# Side-chain substitutions in a minibinder for cytochrome c oxidase subunit 12

The starting design is a 90-residue minibinder that lays its first two helices, and the loop between them, against a largely helical face of its target, mitochondrial cytochrome c oxidase subunit 12 from Dikarya. All structures and outcomes here come from computation, with no experiment behind them.

Target: MSDNIELKTVGFDARFPQMNQTKHCFSAYLDYHKCINVKGEDFAPCKVFWRTYNSLCPSAWVEEWDTQRGMY

Starting design: DNGHVSLDQILNMAEAAIEVTEEMDMSDKELLFGGKIFVRTMIKEVEKNGLSDKLAKMLKNVLKKAKTLKELLKMMEEVVKEIEKLIANQ

Co-folded model of the target and the binder:
């Protein structure tokens, strides 16, 4: 029934120019990681950036970016 | 995720990378790291979609050779020019 979570990201993008959405996706991802690096992972206000990039970015990009940052 | 990425979308990605790294109030180190993450995504999309061997090589050179944010931006401007050329020749 709700097995198309990824459609939400792609379908939501249709209303805005792709250039602006791609720019905001990338900047929100960077802002999130800057925010938690400065304030800590538990600082709730950083979550606005997390919600922004998860809404705007293709999920495959986020998965890859998180993998590259989480190397151990 | 079955989205086909076109040269127009690669252009949008390249332009977004340039604009974000020019506009954001972050250290050069953070922007260089983030910019390179984004370039790796571009390489995968270019190769997955078979868009241009030359473009893929240019993007790989960005990863290998850009040691500063200014170098990244300069090399990404050349990437934009190549993408525009490829689009014009379609």
């Amino acid at each position: 029934m709700s097995d198309n979570i990824e459609l939400k990201t792609v379908g939501f993008d249709a209303r805005f120019p792709q250039m602006n959405q791609t720019k905001h996706c990338f900047s929100a991802y960077l802002d999130y990681h800057k925010c938690i690096n400065v304030k800590g992972e538990d600082f709730a206000p950083c979550k606005v950036f997390w919600r922004t990039y998860n809404s705007l970015c293709p999920s495959a990009w986020v998965e890859e970016w998180d993998t590259q940052r989480g190397m151990y | 995720d079955n989205g086909h990425v076109s040269l127009d979308q690669i252009l949008n990605m390249a332009e977004a990378a340039i604009e974000v790294t020019e506009e954001m109030d972050m250290s050069d180190k953070e922007l260089l790291f983030g910019g390179k993450i984004f370039v790796r995504t571009m390489i995968k999309e270019v190769e997955k979609n078979g868009l241009s061997d030359k473009l893929a090589k240019m993007l790989k050179n960005v990863l290998k050779k850009a040691k500063t944010l200014k170098e990244l931006l300069k090399m990404m401007e050349e990437v934009v020019k190549e993408i525009e050329k490829l689009i014009a020749n379609q």

The binder's helix 1 runs along target Met19, Thr22, Lys23, Phe26 and Ser27. The loop covers target Leu30, Asp31 and Lys34, and helix 2 meets target Trp61, Glu64, Trp65, Gln68 and Arg69.

Each mutant is built from and compared with the reference, the best design so far. Substitutions are always in the binder.

## Asn12 to Asp, Met24 to Tyr

What follows from an acid in helix 1 and an aromatic ring in the loop?

Result: The pair is predicted to impair binding. In the reference, Asn12 rests on target Met19, and Met24 lies across target Ser27, Leu30 and Asp31. A rigid ring may fit there less easily than flexible methionine, but the mutant cannot be placed reliably, so the cause stays open.

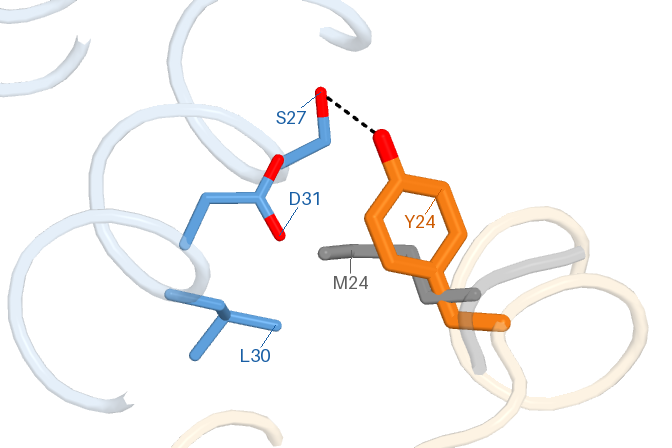
Met24 to Tyr beside target Ser27, Leu30 and Asp31, with the old side chain gray, the new one orange and target residues blue, as in all the close-ups. In every panel, a dashed line is a polar contact in that particular model; the text goes by what most predictions agree on, which may be fewer bonds.

## Glu23 to Tyr, Met26 to Ile

How does the design take a ring in helix 1 and a branched side chain in the loop?

Result: Binding is predicted to suffer. Tyrosine cannot reproduce Glu23's salt bridge to target Lys23, and isoleucine has less reach than Met26, which touches target Leu30 and Lys34. Either could matter, as no dependable pose emerges.

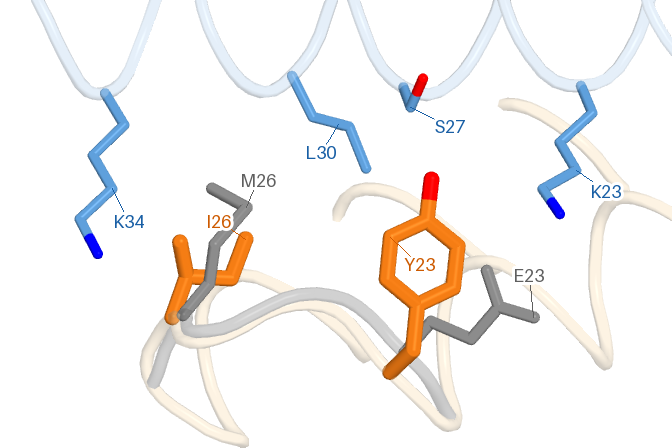
Met26 to Ile and Glu23 to Tyr, with target Lys23, Ser27, Leu30 and Lys34.

## Glu23 to Asp, Lys44 to Arg

Does side-chain length matter when both charges are kept?

Result: Predicted binding is about unchanged. The shorter Asp23 only grazes target Lys23, and binder Glu19 stops nestling against that lysine. Arg44 preserves the salt bridge to target Glu64, which gains a hydrogen bond from binder Thr41. Losses and gains may cancel.

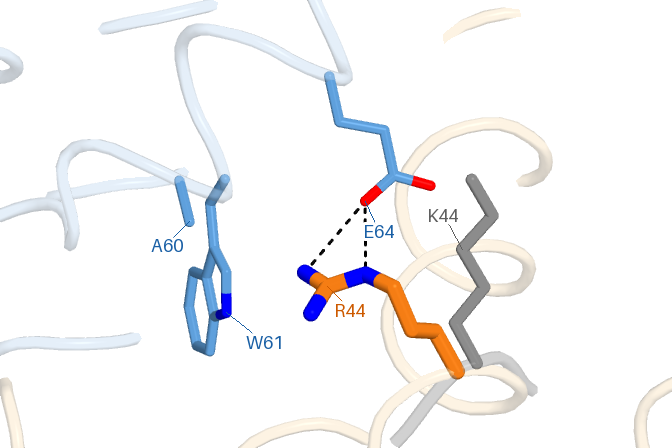
Lys44 to Arg near target Ala60, Trp61 and Glu64.

## Glu23 to Tyr, Gly34 to Met, Phe38 to Gly, Arg40 to Asn

What do four substitutions across both helices do?

Result: Together they are predicted to impair binding, and the pose becomes uncertain. They remove the acid paired with target Lys23, the ring lying against target Phe26, Trp61 and Trp65, and the arginine hydrogen-bonded to target Gln68. Met34 adds bulk where glycine skimmed target Phe26 and Leu30. The effects cannot be separated.

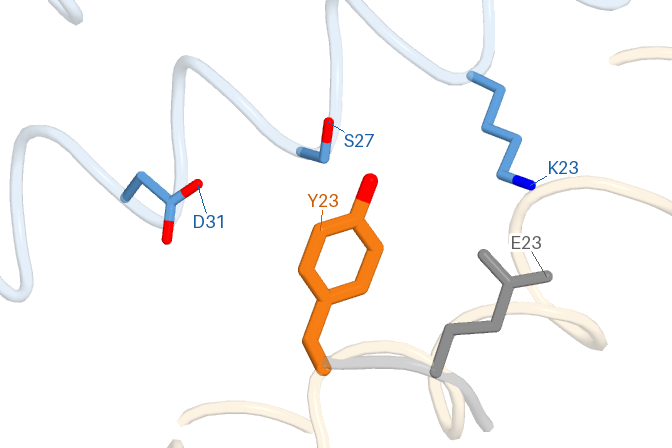
Glu23 to Tyr with target Lys23, Ser27 and Asp31, the mutant overlaid on the reference pose.

## Asp1 to Glu

Does a longer acid at the start of the chain register?

Result: The prediction hardly moves. Neither side chain holds a lasting contact with the target, and the charge stays the same.

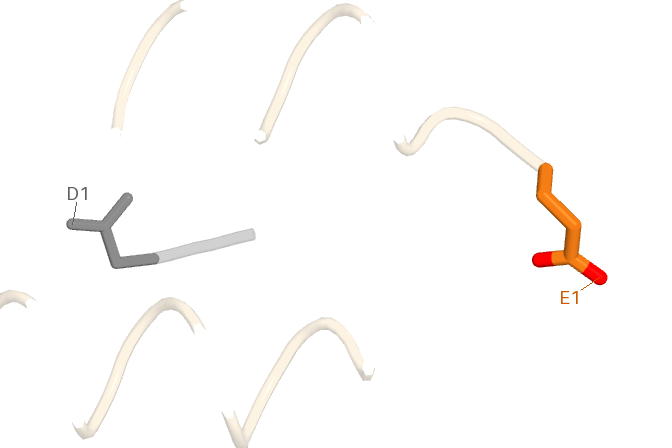
Asp1 to Glu, the old binder overlaid on the new pose, with no target residue near enough to draw.

## Ala17 to Gly

What happens when helix 1 gives up a methyl group?

Result: This is predicted to improve binding, and the mutant becomes the reference. Both residues only brush target Phe26, and binder Phe38 loses its contact with target Trp61. The contacts do not explain the gain, and glycine usually makes a helix less stable.

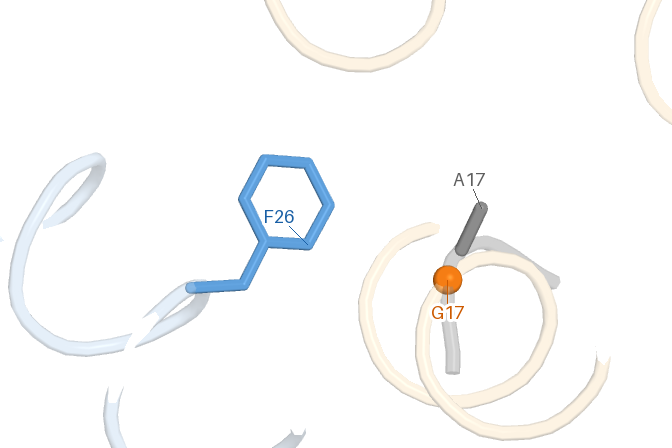
Ala17 to Gly beside target Phe26.

## Asn12 to Gln, Met13 to Arg, Glu19 to Asp, Glu45 to Gly

How do three substitutions in helix 1 combine with one in helix 2?

Result: They are predicted to impair binding severely, leaving no trustworthy pose. In this reference, Asn12 contacts target Arg15 and Met19, and Glu19 pairs with target Lys23. Met13 leans on target Trp61, to which Glu45 hydrogen-bonds. Putting a charge on one of that tryptophan's partners and removing the other's side chain may be especially costly.

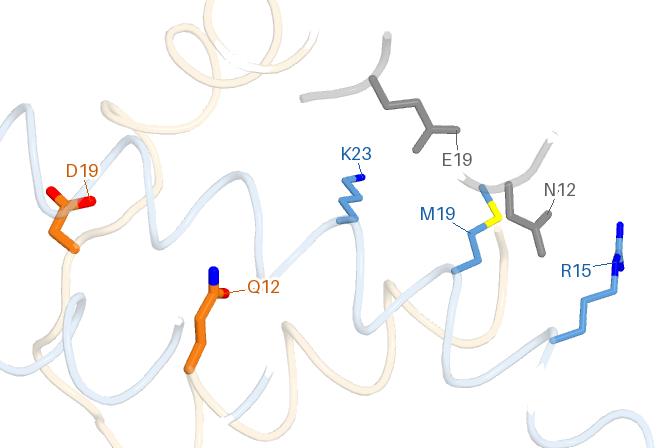
Asn12 to Gln and Glu19 to Asp with target Arg15, Met19 and Lys23, the mutant overlaid on the reference pose.

## Lys44 to Arg

What does this helix 2 substitution do on its own?

Result: It leaves predicted binding much as it was. Both residues lie against target Glu64 and form a salt bridge with it, so either long, positive side chain seems to serve. Lys44 stays.

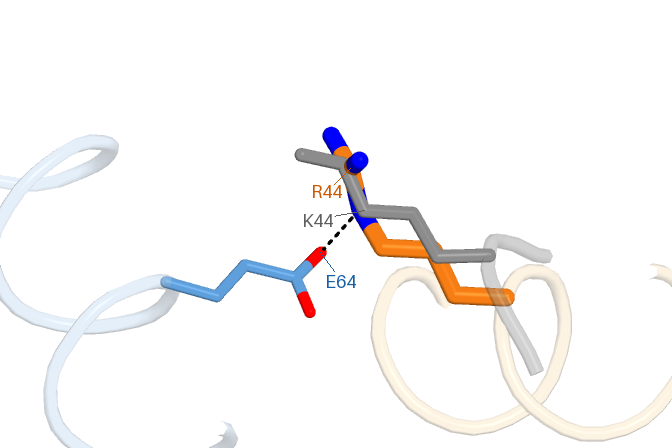
Lys44 to Arg opposite target Glu64.

## Asp25 to Ser, Phe38 to Glu

What if the loop loses an acid and helix 2 gains one?

Result: The pair is predicted to impair binding greatly, and no credible pose remains. Asp25's hydrogen bond to target Lys34 uses the backbone, which serine also offers. The likelier cause is Glu38, which brings a charge to where phenylalanine sat among target Thr22, Phe26 and Trp65.

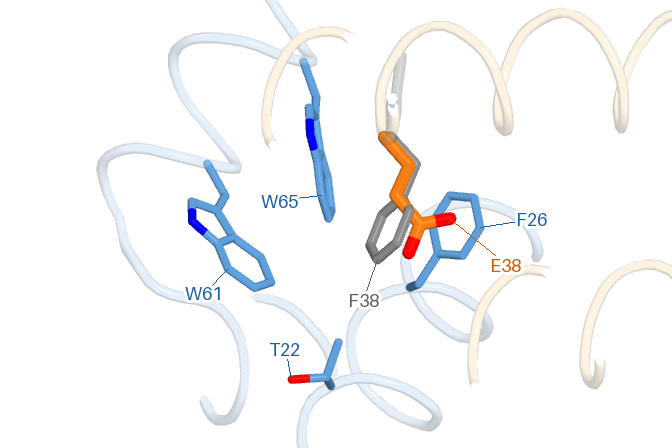
Phe38 to Glu with target Thr22, Phe26, Trp61 and Trp65, the mutant overlaid on the reference pose.

## Glu19 to Gly, Met26 to Leu

How does a glycine in helix 1 fare alongside a leucine in the loop?

Result: These substitutions are predicted to impair binding. Gly19 gives up the salt bridge and most contact with target Lys23, while Leu26 still reaches target Leu30 and Lys34. That Lys34 trades its hydrogen bond with binder Asp25 for a salt bridge with binder Glu30. Losing the whole side chain at 19 is a plausible cause.

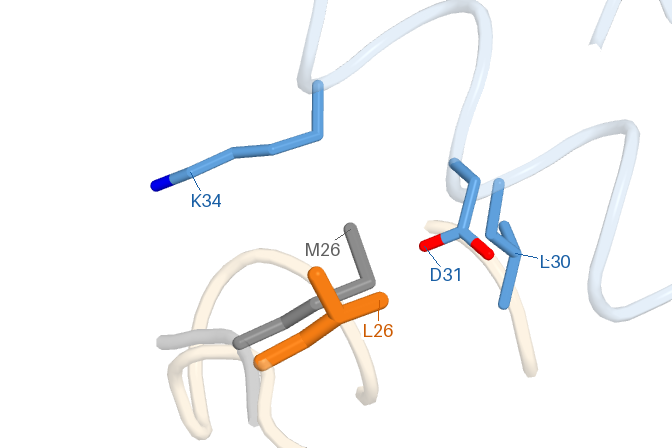
Met26 to Leu near target Leu30, Asp31 and Lys34.

## Thr21 to Leu, Met24 to Lys

What comes of a more hydrophobic helix 1 and a positive charge in the loop?

Result: The combination is predicted to improve binding and becomes the reference. Leu21 settles against target Phe26, which threonine scarcely reached. Lys24 replaces methionine's nonpolar contacts with a hydrogen bond to target Ser27 and a salt bridge to target Asp31. Each suits its partner's chemistry, so both may contribute. Target Lys34 gains contact with binder Glu30 and loses its hydrogen bond to binder Asp25.

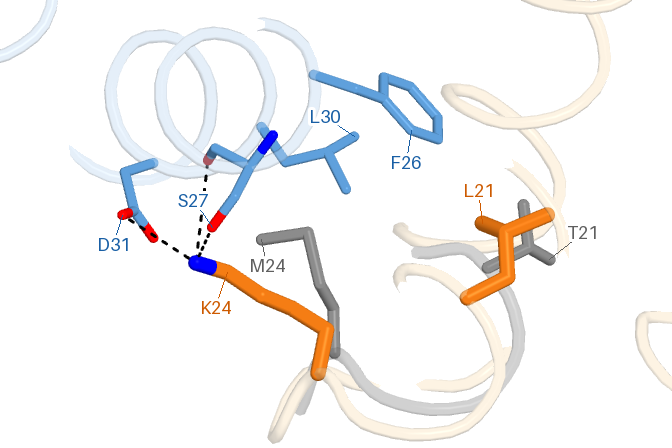
Met24 to Lys and Thr21 to Leu, with target Phe26, Ser27, Leu30 and Asp31.

## Phe33 to Glu, Phe38 to Val

What is the effect of replacing two rings in helix 2?

Result: Weaker binding is predicted. Phe33 lay against target Arg69, but Glu33 finds no stable partner despite its complementary charge. The smaller Val38 keeps target Phe26 and loses Thr22 and Trp65. Binder Glu45's hydrogen bond to target Trp61 also goes, and a new one from binder Asn12 to target Thr22 apparently cannot compensate.

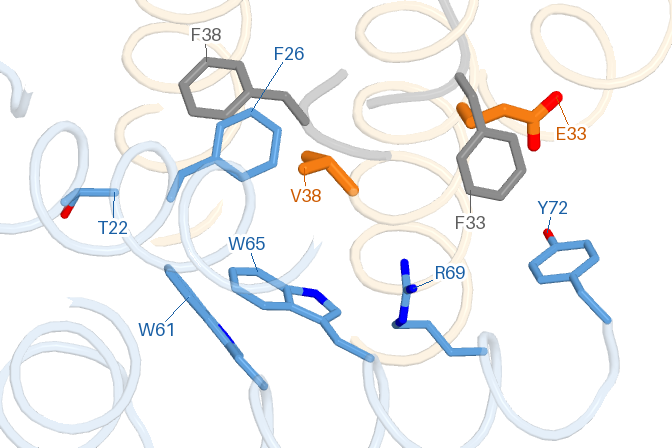
Phe38 to Val and Phe33 to Glu, with target Thr22, Phe26, Trp61, Trp65, Arg69 and Tyr72.

## Glu15 to Gln, Gly34 to Met

What happens when helix 1 loses a charge and helix 2 gains a side chain?

Result: Binding is predicted to improve, making this the reference. Gln15 lets go of target Met19, but Met34 reaches target Tyr29, Leu30 and Arg69, probably filling space that glycine left empty. The loop's contacts also change: binder Lys24 meets target Leu30, and binder Asp25 forms a backbone hydrogen bond and salt bridge with target Lys34, which parts from binder Met26 and Glu30.

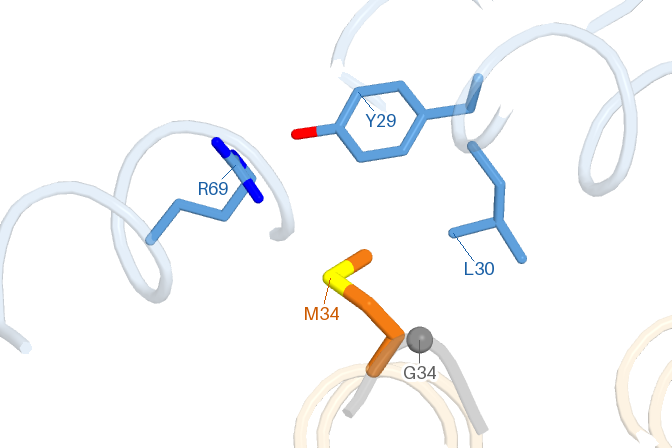
Gly34 to Met among target Tyr29, Leu30 and Arg69.

## Asp1 to Ser, Asn12 to Asp, Glu30 to Trp, Gly50 to Pro

How do two substitutions in loops and one in each helix add up?

Result: The set is predicted to improve binding, and all four enter the reference. Trp30 lays its broad ring against target Arg69 and Tyr72, where Glu30 had no lasting partner. Asp12 rests on target Met19, whereas Asn12 just skimmed target Asn20. Positions 1 and 50 stay out of the interface.

Binder Met26 regains target Lys34 and Phe33 adds target Gln68, while Lys24 leaves target Leu30, Met34 leaves target Arg69, and Asp25's salt bridge breaks. Trp30 is an appealing explanation, but it is not tested alone.

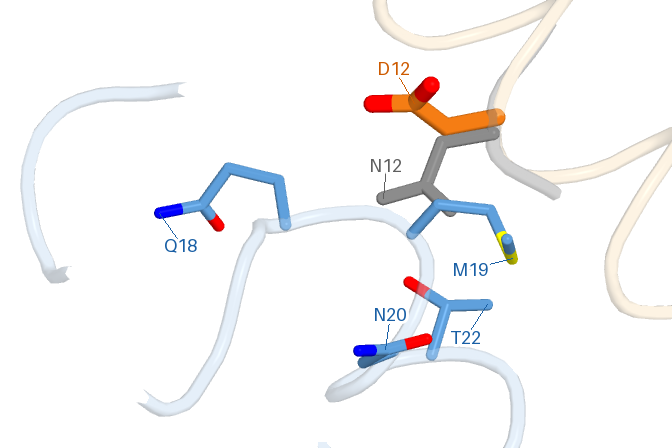
Asn12 to Asp near target Gln18, Met19, Asn20 and Thr22.

## Met34 to Phe, Phe38 to His

What do two different rings make of the middle of helix 2?

Result: The exchange is predicted to impair binding. Phe34 gains target His33 and Arg69 but loses Phe26. The more polar His38 keeps only target Phe26, giving up Thr22 and Trp65. Binder Trp30 moves from target Arg69 and Tyr72 to His33, and binder Phe33 leaves target Gln68. These disruptions seem to outweigh binder Asp12's new hydrogen bond to target Thr22.

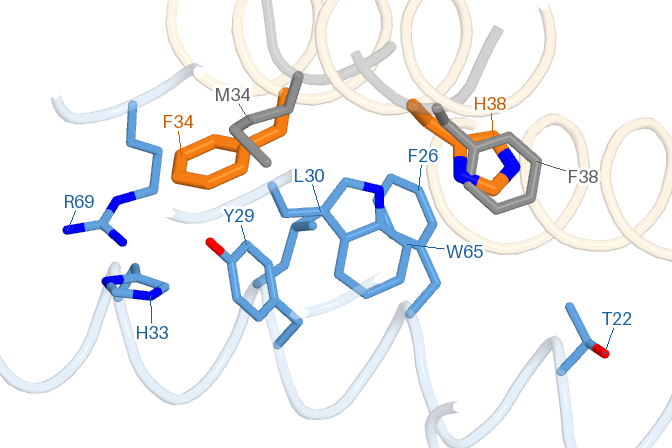
Met34 to Phe and Phe38 to His, with target Thr22, Phe26, Tyr29, Leu30, His33, Trp65 and Arg69.

## Glu19 to Asn, Leu21 to Ile

How does helix 1 respond to a neutral amide and a different branching pattern?

Result: No clear change in binding is predicted. Asn19 still lies against target Lys23 without the salt bridge, and Ile21 only brushes target Phe26. Binder Asp12 gains a hydrogen bond to target Thr22, perhaps offsetting the losses. The reference stands.

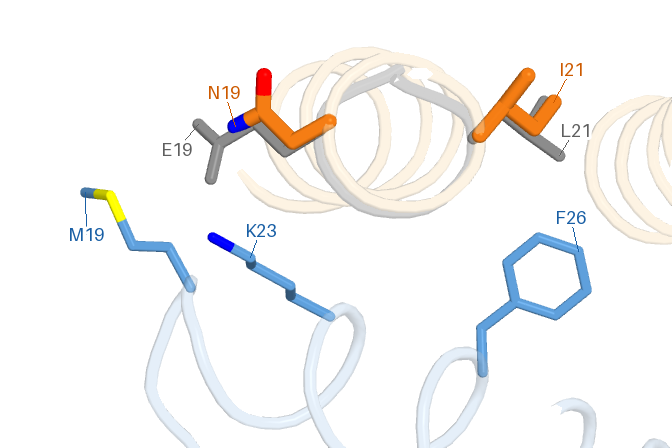
Glu19 to Asn and Leu21 to Ile, with target Met19, Lys23 and Phe26.

## Asp12 to Lys, Lys29 to Val

What follows a charge reversal in helix 1 and a hydrophobic residue early in helix 2?

Result: Predicted binding stays level. Lys12 loses hold of target Met19, while Val29 makes fuller contact with target Tyr72 than lysine did. The two may balance, or both may matter little.

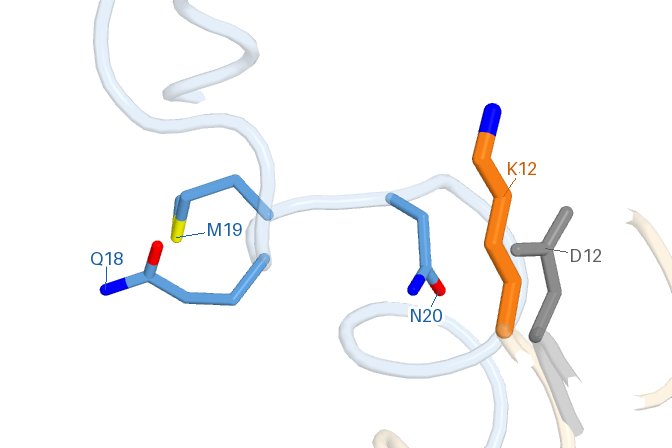
Asp12 to Lys near target Gln18, Met19 and Asn20.

## Met13 to Phe, Val20 to Tyr

What do two aromatic rings do to helix 1?

Result: They are predicted to impair binding sharply. The pose shifts, with Phe13 meeting target Met19 and Thr22 instead of Trp61. Tyr20 keeps target Ser27 but trades Lys23 and Phe26 for Leu30 and hydrogen bonds to Asp31.

Although binder Asp25 and Trp30 gain contacts, Ala16, Glu19 and Leu21 lose their close fit with target Thr22, Lys23 and Phe26, respectively. The added bulk probably pushes helix 1 out of its seat.

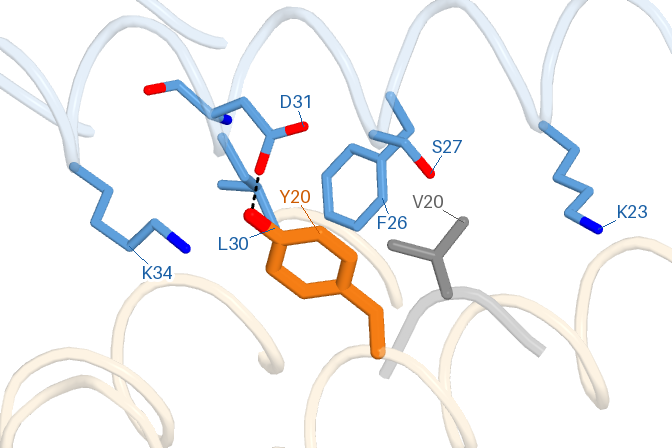
Val20 to Tyr with target Lys23, Phe26, Ser27, Leu30, Asp31 and Lys34.

## Ala16 to Gly, Lys24 to His, Trp30 to Glu, Met34 to Phe

What is the net effect of substitutions in both helices and the loop?

Result: This mutant is predicted to impair binding. Gly16 loses target Thr22 and hardly reaches Lys23. His24 touches target Leu30 and hydrogen-bonds to Asp31, but lacks lysine's salt bridge and its bond to Ser27. Glu30 abandons target Arg69 and Tyr72, and binder Phe33 leaves target Gln68. Phe34 adds target His33 and Arg69, and binder Asp12 and Met13 gain target Thr22, apparently too little to compensate.

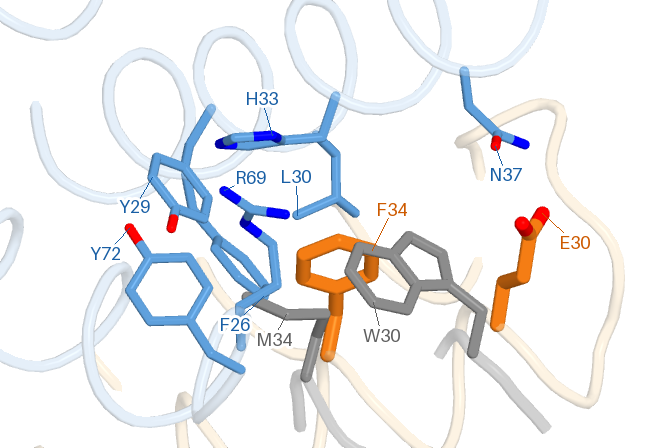
Met34 to Phe and Trp30 to Glu, with target Phe26, Tyr29, Leu30, His33, Asn37, Arg69 and Tyr72.

## The final design

The best design overall carries Ser1, Asp12, Gln15, Gly17, Leu21, Lys24, Trp30, Met34 and Pro50. It is predicted to bind far better than the starting design, with a confidently modelled interface.

Final design: SNGHVSLDQILDMAQAGIEVLEEKDMSDKWLLFMGKIFVRTMIKEVEKNPLSDKLAKMLKNVLKKAKTLKELLKMMEEVVKEIEKLIANQ

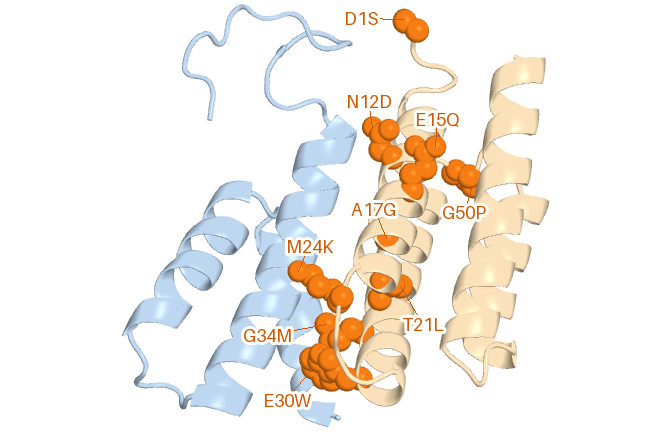
The whole final complex, target pale blue and binder pale orange, with side chains that differ from the start as orange spheres.

## What this target wants

Most substitutions come in groups, so these preferences are largely inferences.

The predictions favor a hydrophobic center, with binder Val20, Leu21, Met34 and Phe38 around target Phe26. Binder Met13, Ile37 and Thr41 join Phe38 in covering target Trp61 and Trp65, and Met26 covers target Leu30. Toward the edge, they favor aromatic rings at binder positions 30 and 33, against target Arg69 and Tyr72. Helix 1 appears to need compact residues such as Ala16 and Val20, and Gly17 is the only substitution predicted to help on its own.

Around this center, the predictions favor complementary polar groups: binder Glu19 and Glu23 at target Lys23, Lys24 at target Ser27 and Asp31, lysine or arginine at 44 for target Glu64, and Glu45 at target Trp61. Single salt bridges at 19 or 23 seem dispensable when a similar polar residue takes over, and positions 1 and 12 look tolerant.

They argue most consistently against replacing Phe38, since every mutant with a smaller or more polar residue there is predicted to bind less well. They also disfavor, always alongside other substitutions, tyrosine at binder positions 20, 23 or 24, arginine or phenylalanine at 13, glycine at 16 or 19, and phenylalanine in place of Met34.